# Mutating a minibinder against a lipocalin-domain protein

The target was a lipocalin/cytosolic fatty-acid binding domain-containing protein from Autobranchia.

Target sequence: MALAEIGSSIAGTWILVKNENLDDYLKEIGVNFVLRKIAAAASSTMIISVEGDQVRIITKGPKDSDHSFKLGEEVESNDPQDNPMKATVNWEDGKLITTAKPTEGSKAKATRVERRIEGDQLIMDVSVNAVMMRRIWKKK

Starting minibinder: SPTPEEIIELIKKLFSFLKSLEAIKEAMELVLEEVEEEAAAGNTKEKEEQIAFAKQVIEVLEERIAQQ

The predicted pose of the binder on its target:
């Protein structure tokens, strides 16, 4: 059952330990160089939980977020620069997959996020266009 | 060259998560140091512009902190 698998594997409090290709990703989505350098040095905590029939994803860092999803249900969201998007979260092949698309008139770019467990780490791959970054997290 | 409006906009964004002008100034000083090190290793016009921008932001912050 998808929610049970998410709860036993992906759920938890995760501390960011490494970024790969973060600067190129942030350039691709138009982030100013000051903000890119601050992001590169920043700490971040991600809290993933299963609450009833929803998956809740909280991120704390330079920019906080708190979103809840029923699997397969499209919800309103924002990109890192507060451009509006709509996002859907699904569970497939041991991966928590977020797909997001800009709403009408938005400057956001279509984004895919894949979260999976590899050993004791959570691997988070974020892609826009031909650019992908990876964030690596350890359980708190 | 950056406009005063661009500098104020950046400071507002930084204030939303750093919560003080002093914390923003400290962060900007670290950014400036990093770009200066990059320029020493291989300077470009872009890095020169980034250094100038960071210095201008720091000057605005110093003025605002002095007025508190």
């Amino acid at each position: 059952m998808a929610l049970a698998e998410i709860g036993s594997s992906i759920a938890g409090t995760w501390i960011l330990v490494k970024n790969e290709n973060l600067d190129d990703y942030l350039k691709e989505i138009g982030v100013n160089f000051v903000l890119r350098k601050i992001a590169a040095a920043a700490s971040s905590t991600m809290i993933i939980s299963v609450e009833g029939d929803q998956v809740r994803i909280i991120t704390k860092g330079p920019k906080d977020s708190d979103h809840s999803f029923k699997l397969g249900e499209e919800v309103e969201s924002n990109d890192p620069q507060d451009n509006p998007m709509k996002a859907t979260v699904n569970w497939e092949d041991g991966k928590l997959i977020t797909t997001a698309k800009p709403t009408e008139g938005s400057k956001a770019k279509a984004t895919r996020v894949e979260r999976r467990i590899e050993g004791d780490q959570l691997i988070m791959d974020v892609s826009v266009n031909a650019v992908m970054m990876r964030r690596i997290w350890k359980k708190k | 060259s950056p406009t005063p409006e661009e500098i104020i906009e950046l400071i507002k964004k930084l204030f939303s998560f750093l919560k003080s002008l002093e914390a923003i100034k400290e962060a900007m000083e670290l950014v400036l140091e990093e770009v200066e090190e990059e320029a020493a290793a291989g300077n470009t016009k872009e890095k020169e512009e980034q250094i100038a921008f960071a210095k201008q932001v720091i000057e605005v912050l110093e003025e605002r902190i002095a007025q508190q």

Nothing was measured in a lab: the structures, and the rankings of their interfaces, were all computed predictions.

Trial 1. Phe17Trp/Glu38Tyr changed a binder loop residue lying against the target's Ile38 and Pro62, and a helix 2 glutamate salt-bridged to the target's Lys37. The variant ranked worse than the start, which remained the working design. Trp17 added contact with target Leu35 and a hydrogen bond to the Pro62 backbone, but Tyr38 found no lasting partner. Losing the salt bridge may have outweighed the gains.

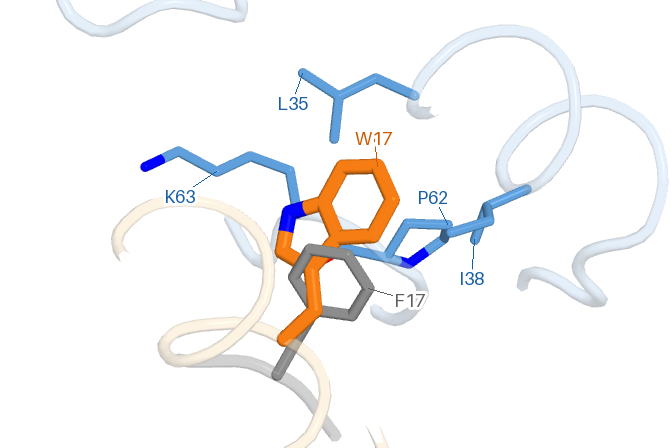
Phe17Trp beside target Leu35, Ile38, Pro62 and Lys63, with the old side chain gray, the new one orange and target residues blue. Throughout, dashed lines are the polar contacts of just the one model drawn; some don't hold up in repeat predictions, and the text doesn't count them.

Trial 2. Val31Pro replaced a helix 2 valine nestled among the target's Phe33, Val34 and Lys37. It ranked far worse, and the binder could no longer be placed reliably. Proline lacks the backbone hydrogen that a helix depends on, so it probably distorted this part of the binding face.

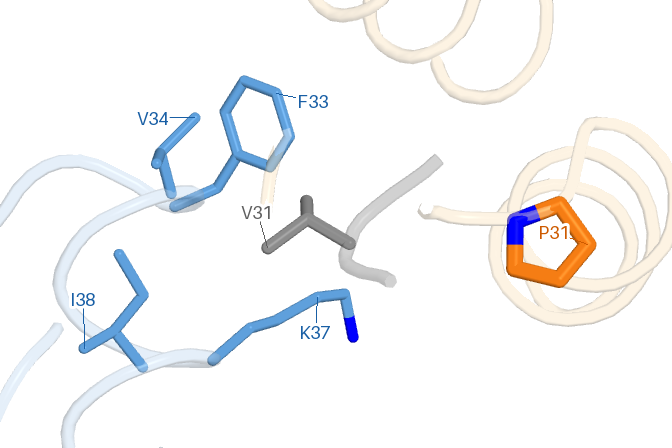
Val31Pro overlaid on the earlier pose, with target Phe33, Val34, Lys37 and Ile38.

Trial 3. Leu10Phe/Val35Ala altered a helix 1 leucine touching target Val34 and Leu35, and a helix 2 valine touching target Phe33 and Lys37. The pair ranked far worse. Phe10 met the target's Asn32 and Val34 but left Leu35, while Ala35 made no consistent contact, presumably being too short. Either change could have been responsible.

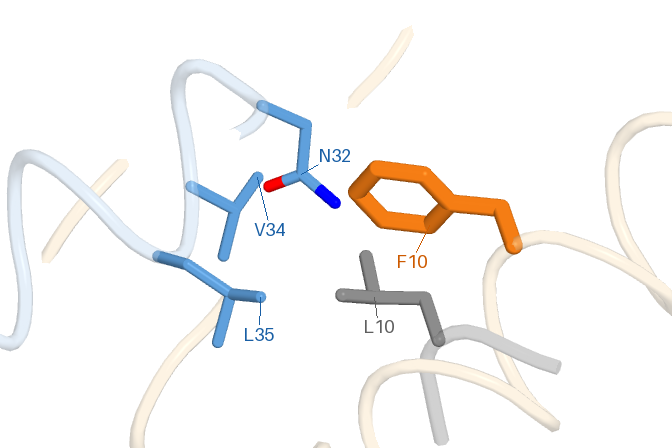
Leu10Phe with target Asn32, Val34 and Leu35.

Trial 4. Glu38Lys/Gln50Arg put positive charges in place of the glutamate paired with target Lys37 and a helix 3 glutamine resting on target Phe33. This ranked far worse, leaving the binder's position uncertain. Repulsion from the target's Lys37 and Arg36 was a plausible cause.

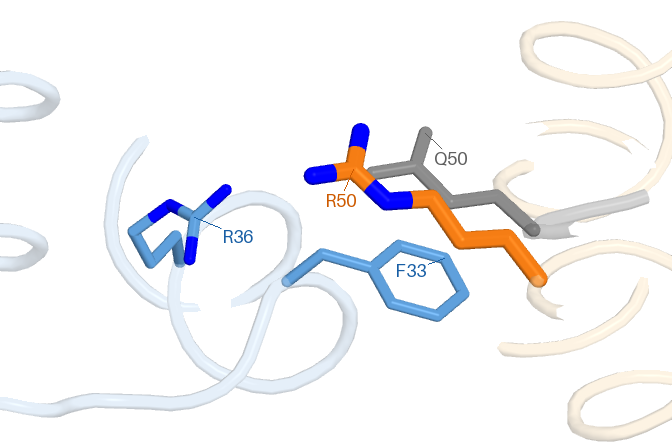
Gln50Arg with target Phe33 and Arg36.

Trial 5. Gln50Trp/Phe53Leu changed two helix 3 residues that lay against the target's Phe33, with Phe53 also reaching its Val34. The result ranked far worse, and no dependable complex emerged. Tryptophan may have crowded the site, or leucine may have covered it less well than a ring.

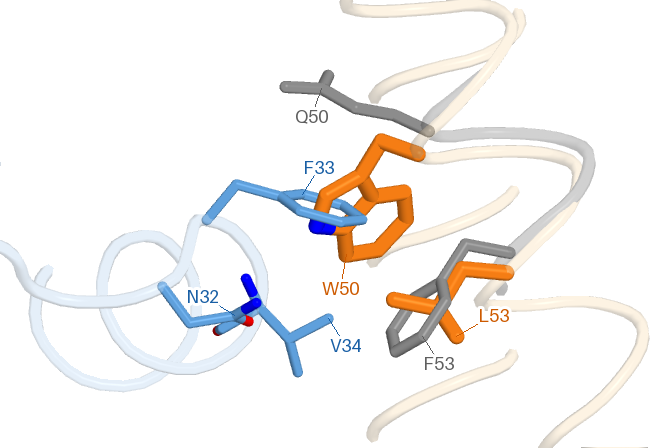
Gln50Trp/Phe53Leu overlaid on the earlier pose, with target Asn32, Phe33 and Val34.

Trial 6. Phe17Asp/Gln50Val replaced the loop ring beside target Ile38 and Pro62, along with the glutamine on target Phe33. It ranked far worse, with no clear docking arrangement. A charge against nonpolar surface was probably costly, and valine's branched side chain may also have strained helix 3.

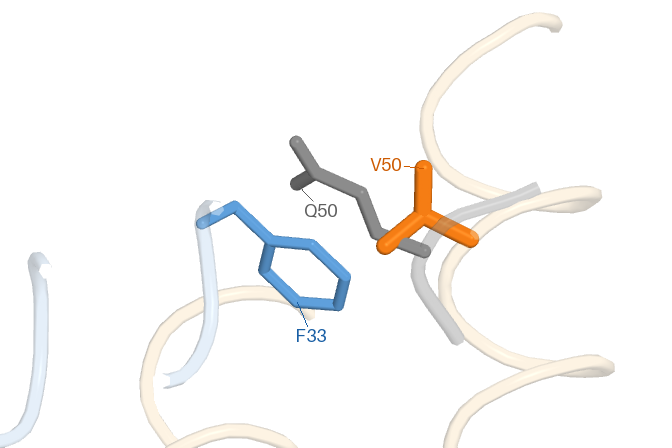
Gln50Val overlaid on the earlier pose, with target Phe33.

Trial 7. Phe17Tyr/Lys55Arg added a hydroxyl to the ring touching target Ile38 and Pro62, and swapped a helix 3 lysine that had no regular target partner. The ranking was essentially unchanged, and neither mutation was kept. Tyr17 leaned on the target's Lys63 instead, while Arg55 stayed unengaged. The loop seemed able to accommodate a similar ring.

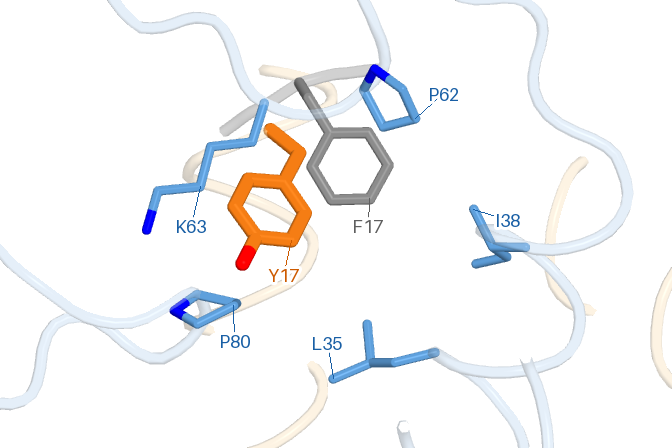
Phe17Tyr with target Leu35, Ile38, Pro62, Lys63 and Pro80.

Trial 8. Gln50Met gave the helix 3 position against target Phe33 a nonpolar side chain of similar length. It ranked worse. Methionine still touched Phe33, so the contacts did not explain the drop.

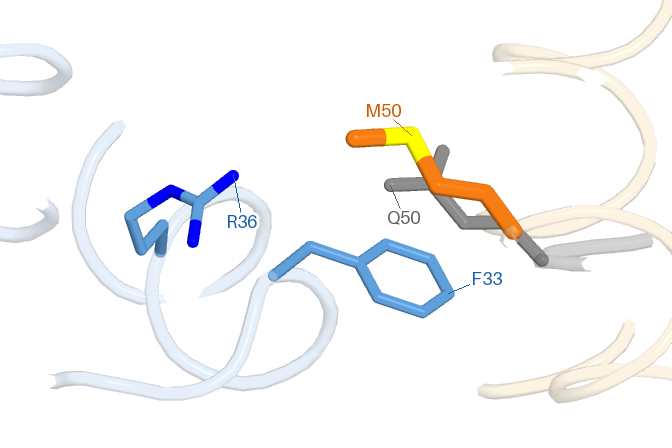
Gln50Met with target Phe33 and Arg36.

Trial 9. Ser16Asp/Gln50Glu introduced acids at a loop serine with no persistent target contact and at the glutamine on target Phe33. The pair ranked better and became the working design. Glu50 kept that contact and formed a salt bridge with target Arg36. Asp16 had no stable partner, though neighboring Phe17 gained contact with target Gly61. The new charge pair was the likeliest explanation, but neither mutation was tested alone.

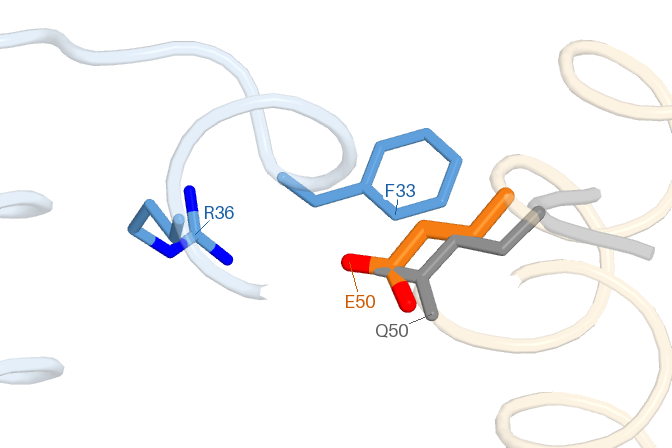
Gln50Glu with target Phe33 and Arg36.

Trial 10. Val35Phe enlarged the helix 2 residue set against the target's Phe33 and Lys37. The variant ranked far worse than the working design and could not be docked with confidence. The ring was probably too large for the space.

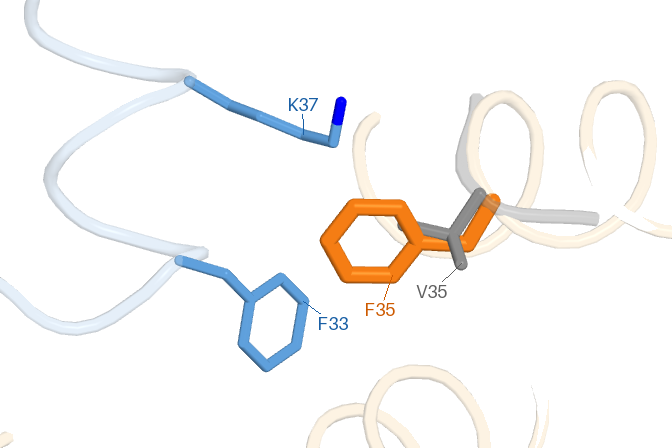
Val35Phe overlaid on the earlier pose, with target Phe33 and Lys37.

Trial 11. Ala27Gln/Phe53His changed a helix 2 alanine that grazed target Ile38 and the helix 3 ring covering target Phe33 and Val34. This ranked worse. Gln27 still only brushed Ile38, and His53 kept Phe33 but lost Val34. The binder's Val31 and Val35 also lost touch with target Val34 and Lys37, respectively. The smaller, more polar ring may have loosened this hydrophobic cluster.

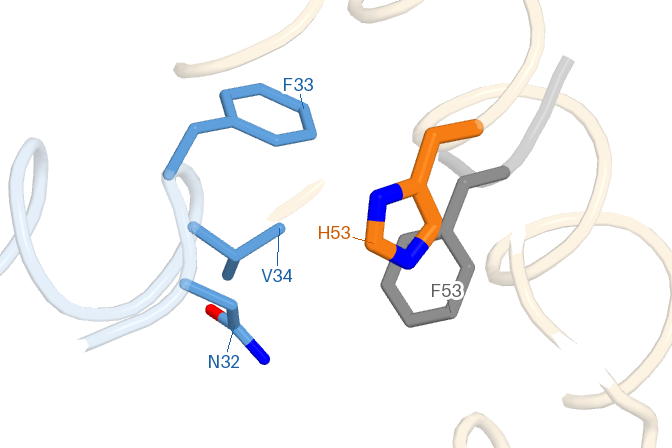
Phe53His with target Asn32, Phe33 and Val34.

Trial 12. Val35Gln placed a longer, polar side chain where valine met target Phe33 and Lys37. It ranked worse. Gln35 retained Phe33 and hydrogen-bonded to Lys37, but the binder's Val31 came away from target Val34. Together with the alanine and phenylalanine variants, this suggested that valine's compact fit mattered more than an added hydrogen bond.

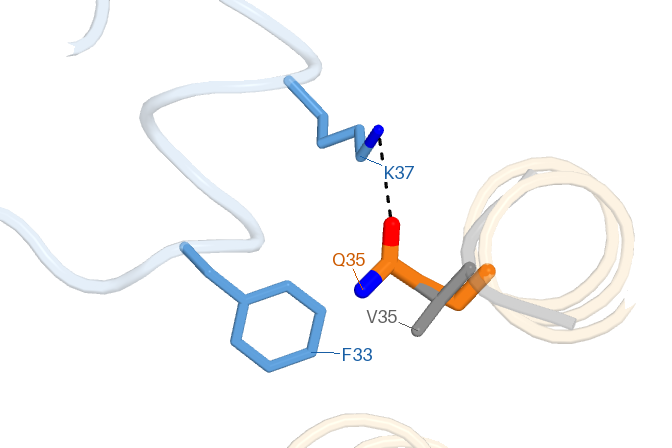
Val35Gln with target Phe33 and Lys37.

Trial 13. Leu14Arg put a long, charged side chain in helix 1, where leucine rested on the target's Leu35. It ranked better and joined the working design. Arg14 only skimmed target Leu35, Pro62, Lys63, Pro80 and Gln81, but the whole binder shifted. Its Ile7 gained target Asn32, Val34 and Leu35, while its Leu10 left target Val34 and its Phe17 left target Ile38 and Gly61. The benefit likely came from this reseating more than from arginine's own contacts.

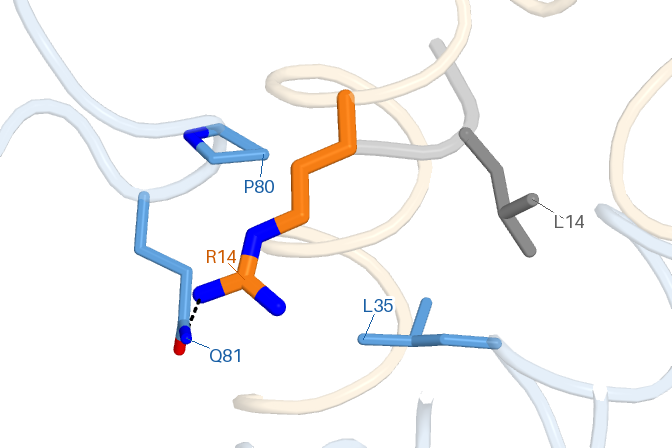
Leu14Arg with the old binder overlaid on the new pose, beside target Leu35, Pro80 and Gln81.

Trial 14. Ile7Tyr/Ala27Arg enlarged the helix 1 isoleucine on target Asn32, Val34 and Leu35, and the alanine now seated on target Ile38. The combination ranked far worse. Tyr7 lost Leu35, while Arg27 kept Ile38. The binder's Ile11 and Val35 also parted from target Val34 and Lys37, respectively, suggesting that the added bulk pried the surfaces apart.

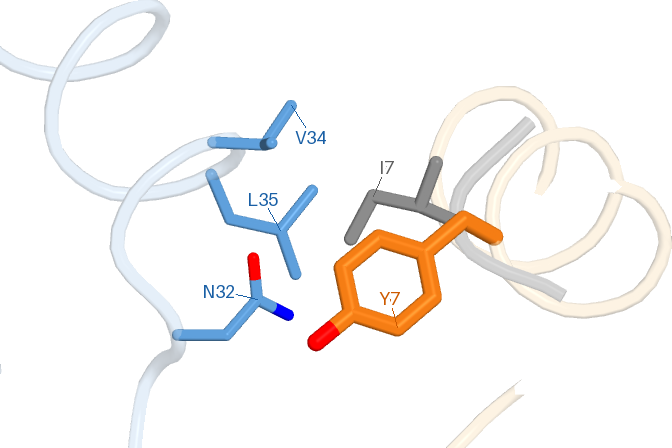
Ile7Tyr with target Asn32, Val34 and Leu35.

Trial 15. Arg14Tyr replaced the arginine lightly contacting target Leu35 and the nearby target loops. It ranked about level, so arginine stayed. Tyr14 settled against the target's Pro80 and Gln81, implying that position 14 did not need a positive charge. A large side chain with a polar tip may have been enough.

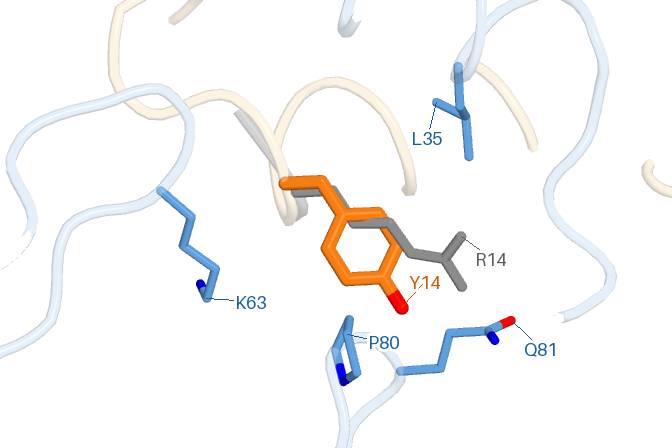
Arg14Tyr with target Leu35, Lys63, Pro80 and Gln81.

Trial 16. Ile11Phe/Leu18Ile reshaped a helix 1 residue on target Val34 and Ile38, and a loop residue also on Ile38. The ranking was far worse. Phe11 kept its partners, but Ile18 lost its hold. Although binder Arg14 gained a hydrogen bond to the target's Gln81 backbone, binder Ile7, Lys13 and Phe15 lost contacts with target Leu35, Asp82 and Ala39, respectively. Shape apparently mattered here even when side chains stayed hydrophobic.

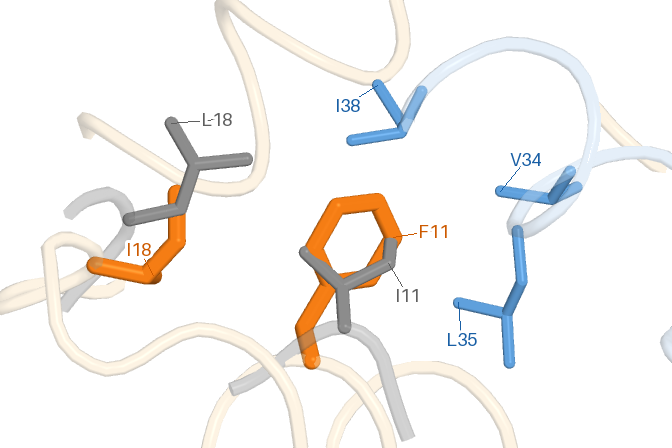
Ile11Phe/Leu18Ile with target Val34, Leu35 and Ile38.

Trial 17. Lys13Glu/Asp16Arg reversed two binder charges. Lys13, in helix 1, had a salt bridge to target Asp82 and a backbone hydrogen bond to target Lys63. Asp16 now lay against that lysine and hydrogen-bonded to the backbones of target Pro62 and Asp64, despite the latter's like charge. The variant ranked worse. Glu13 sat near the equally negative Asp82, and Arg16 merely brushed Pro62, so both repulsion and lost hydrogen bonds may have contributed.

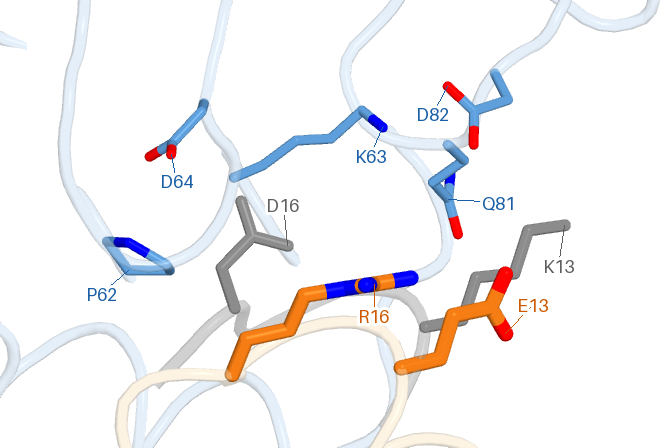
Lys13Glu/Asp16Arg with target Pro62, Lys63, Asp64, Gln81 and Asp82.

Trial 18. Arg14Leu/Glu38Lys restored leucine where arginine skimmed target Leu35 and the nearby loops, and reversed the charge paired with target Lys37. It ranked far worse. Leu14 met target Leu35 and Ile38, and the binder shifted toward its earlier contacts, losing those made by its Ile7. Lys38 now faced the positive Lys37. That repulsion probably compounded the cost of undoing trial 13.

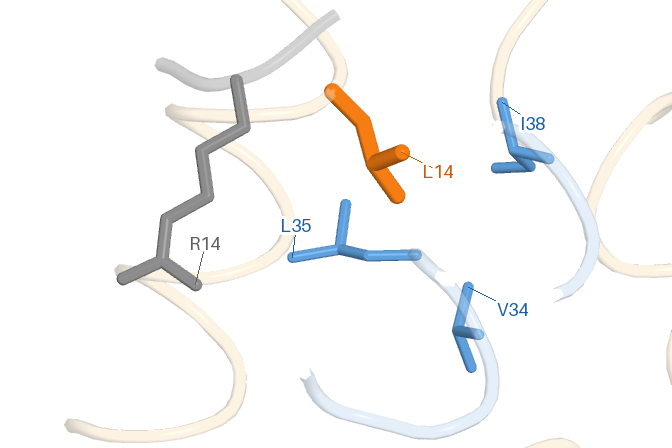
Arg14Leu with the old binder overlaid on the new pose, beside target Val34, Leu35 and Ile38.

Trial 19. Phe15Ile trimmed a binder loop residue surrounded by target Leu35, Ile38, Ala39 and Pro62. The ranking hardly moved, and phenylalanine was retained. Ile15 kept all those partners except Ala39. The binder's Leu10, Phe17 and Ala27 lost some packing, perhaps offset by a new hydrogen bond from its Arg14 to the target's Gln81 backbone.

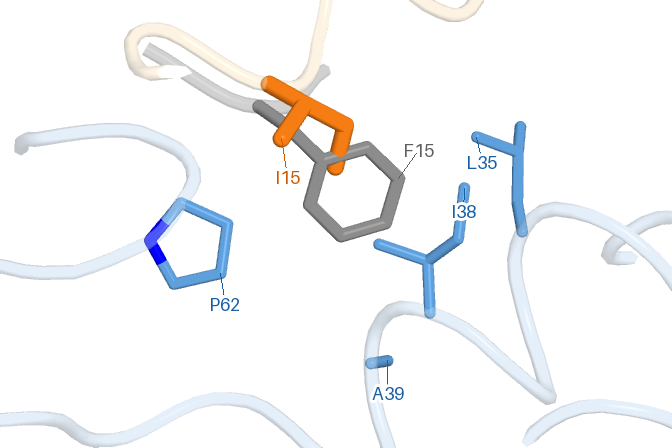
Phe15Ile with target Leu35, Ile38, Ala39 and Pro62.

The best design overall was the one from trial 13, carrying Leu14Arg/Ser16Asp/Gln50Glu. It ranked far better than the start, and its interface was predicted with confidence.

Final sequence: SPTPEEIIELIKKRFDFLKSLEAIKEAMELVLEEVEEEAAAGNTKEKEEEIAFAKQVIEVLEERIAQQ

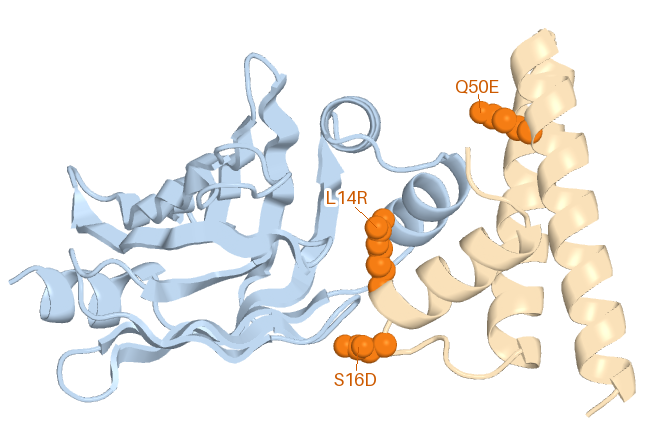
The final complex, with the target pale blue, the binder pale orange and side chains that differ from the start as orange spheres.

The predictions favored a closely fitted hydrophobic surface around the target's helical Phe33, Val34, Leu35 and Ile38. The binder supplied it through Ile7, Leu10 and Ile11 in helix 1, Phe15 and Leu18 in the loop, Ala27, Met28, Val31 and Val35 in helix 2, and Phe53 in helix 3. There was some latitude in and near the loop: binder position 14 accepted arginine or tyrosine, position 15 accepted isoleucine, and position 17 accepted tyrosine in the earlier pose.

Around that core, the predictions favored complementary charges, with binder Glu34 and Glu38 facing target Lys37, and binder Lys13 facing target Asp82. The binder's Asp16 added hydrogen bonds to the target's loop backbone. Glutamate was in the best variant tried at binder position 50, although its salt bridge to target Arg36 was not among the final contacts. The changes to avoid, mostly inferred from paired mutations, were reversed charges at binder positions 13, 16 and 38, arginine or nonpolar residues at 50, extra bulk at 7, 11 and 27, aspartate at 17, replacements for Val35 or Phe53, and proline within helix 2.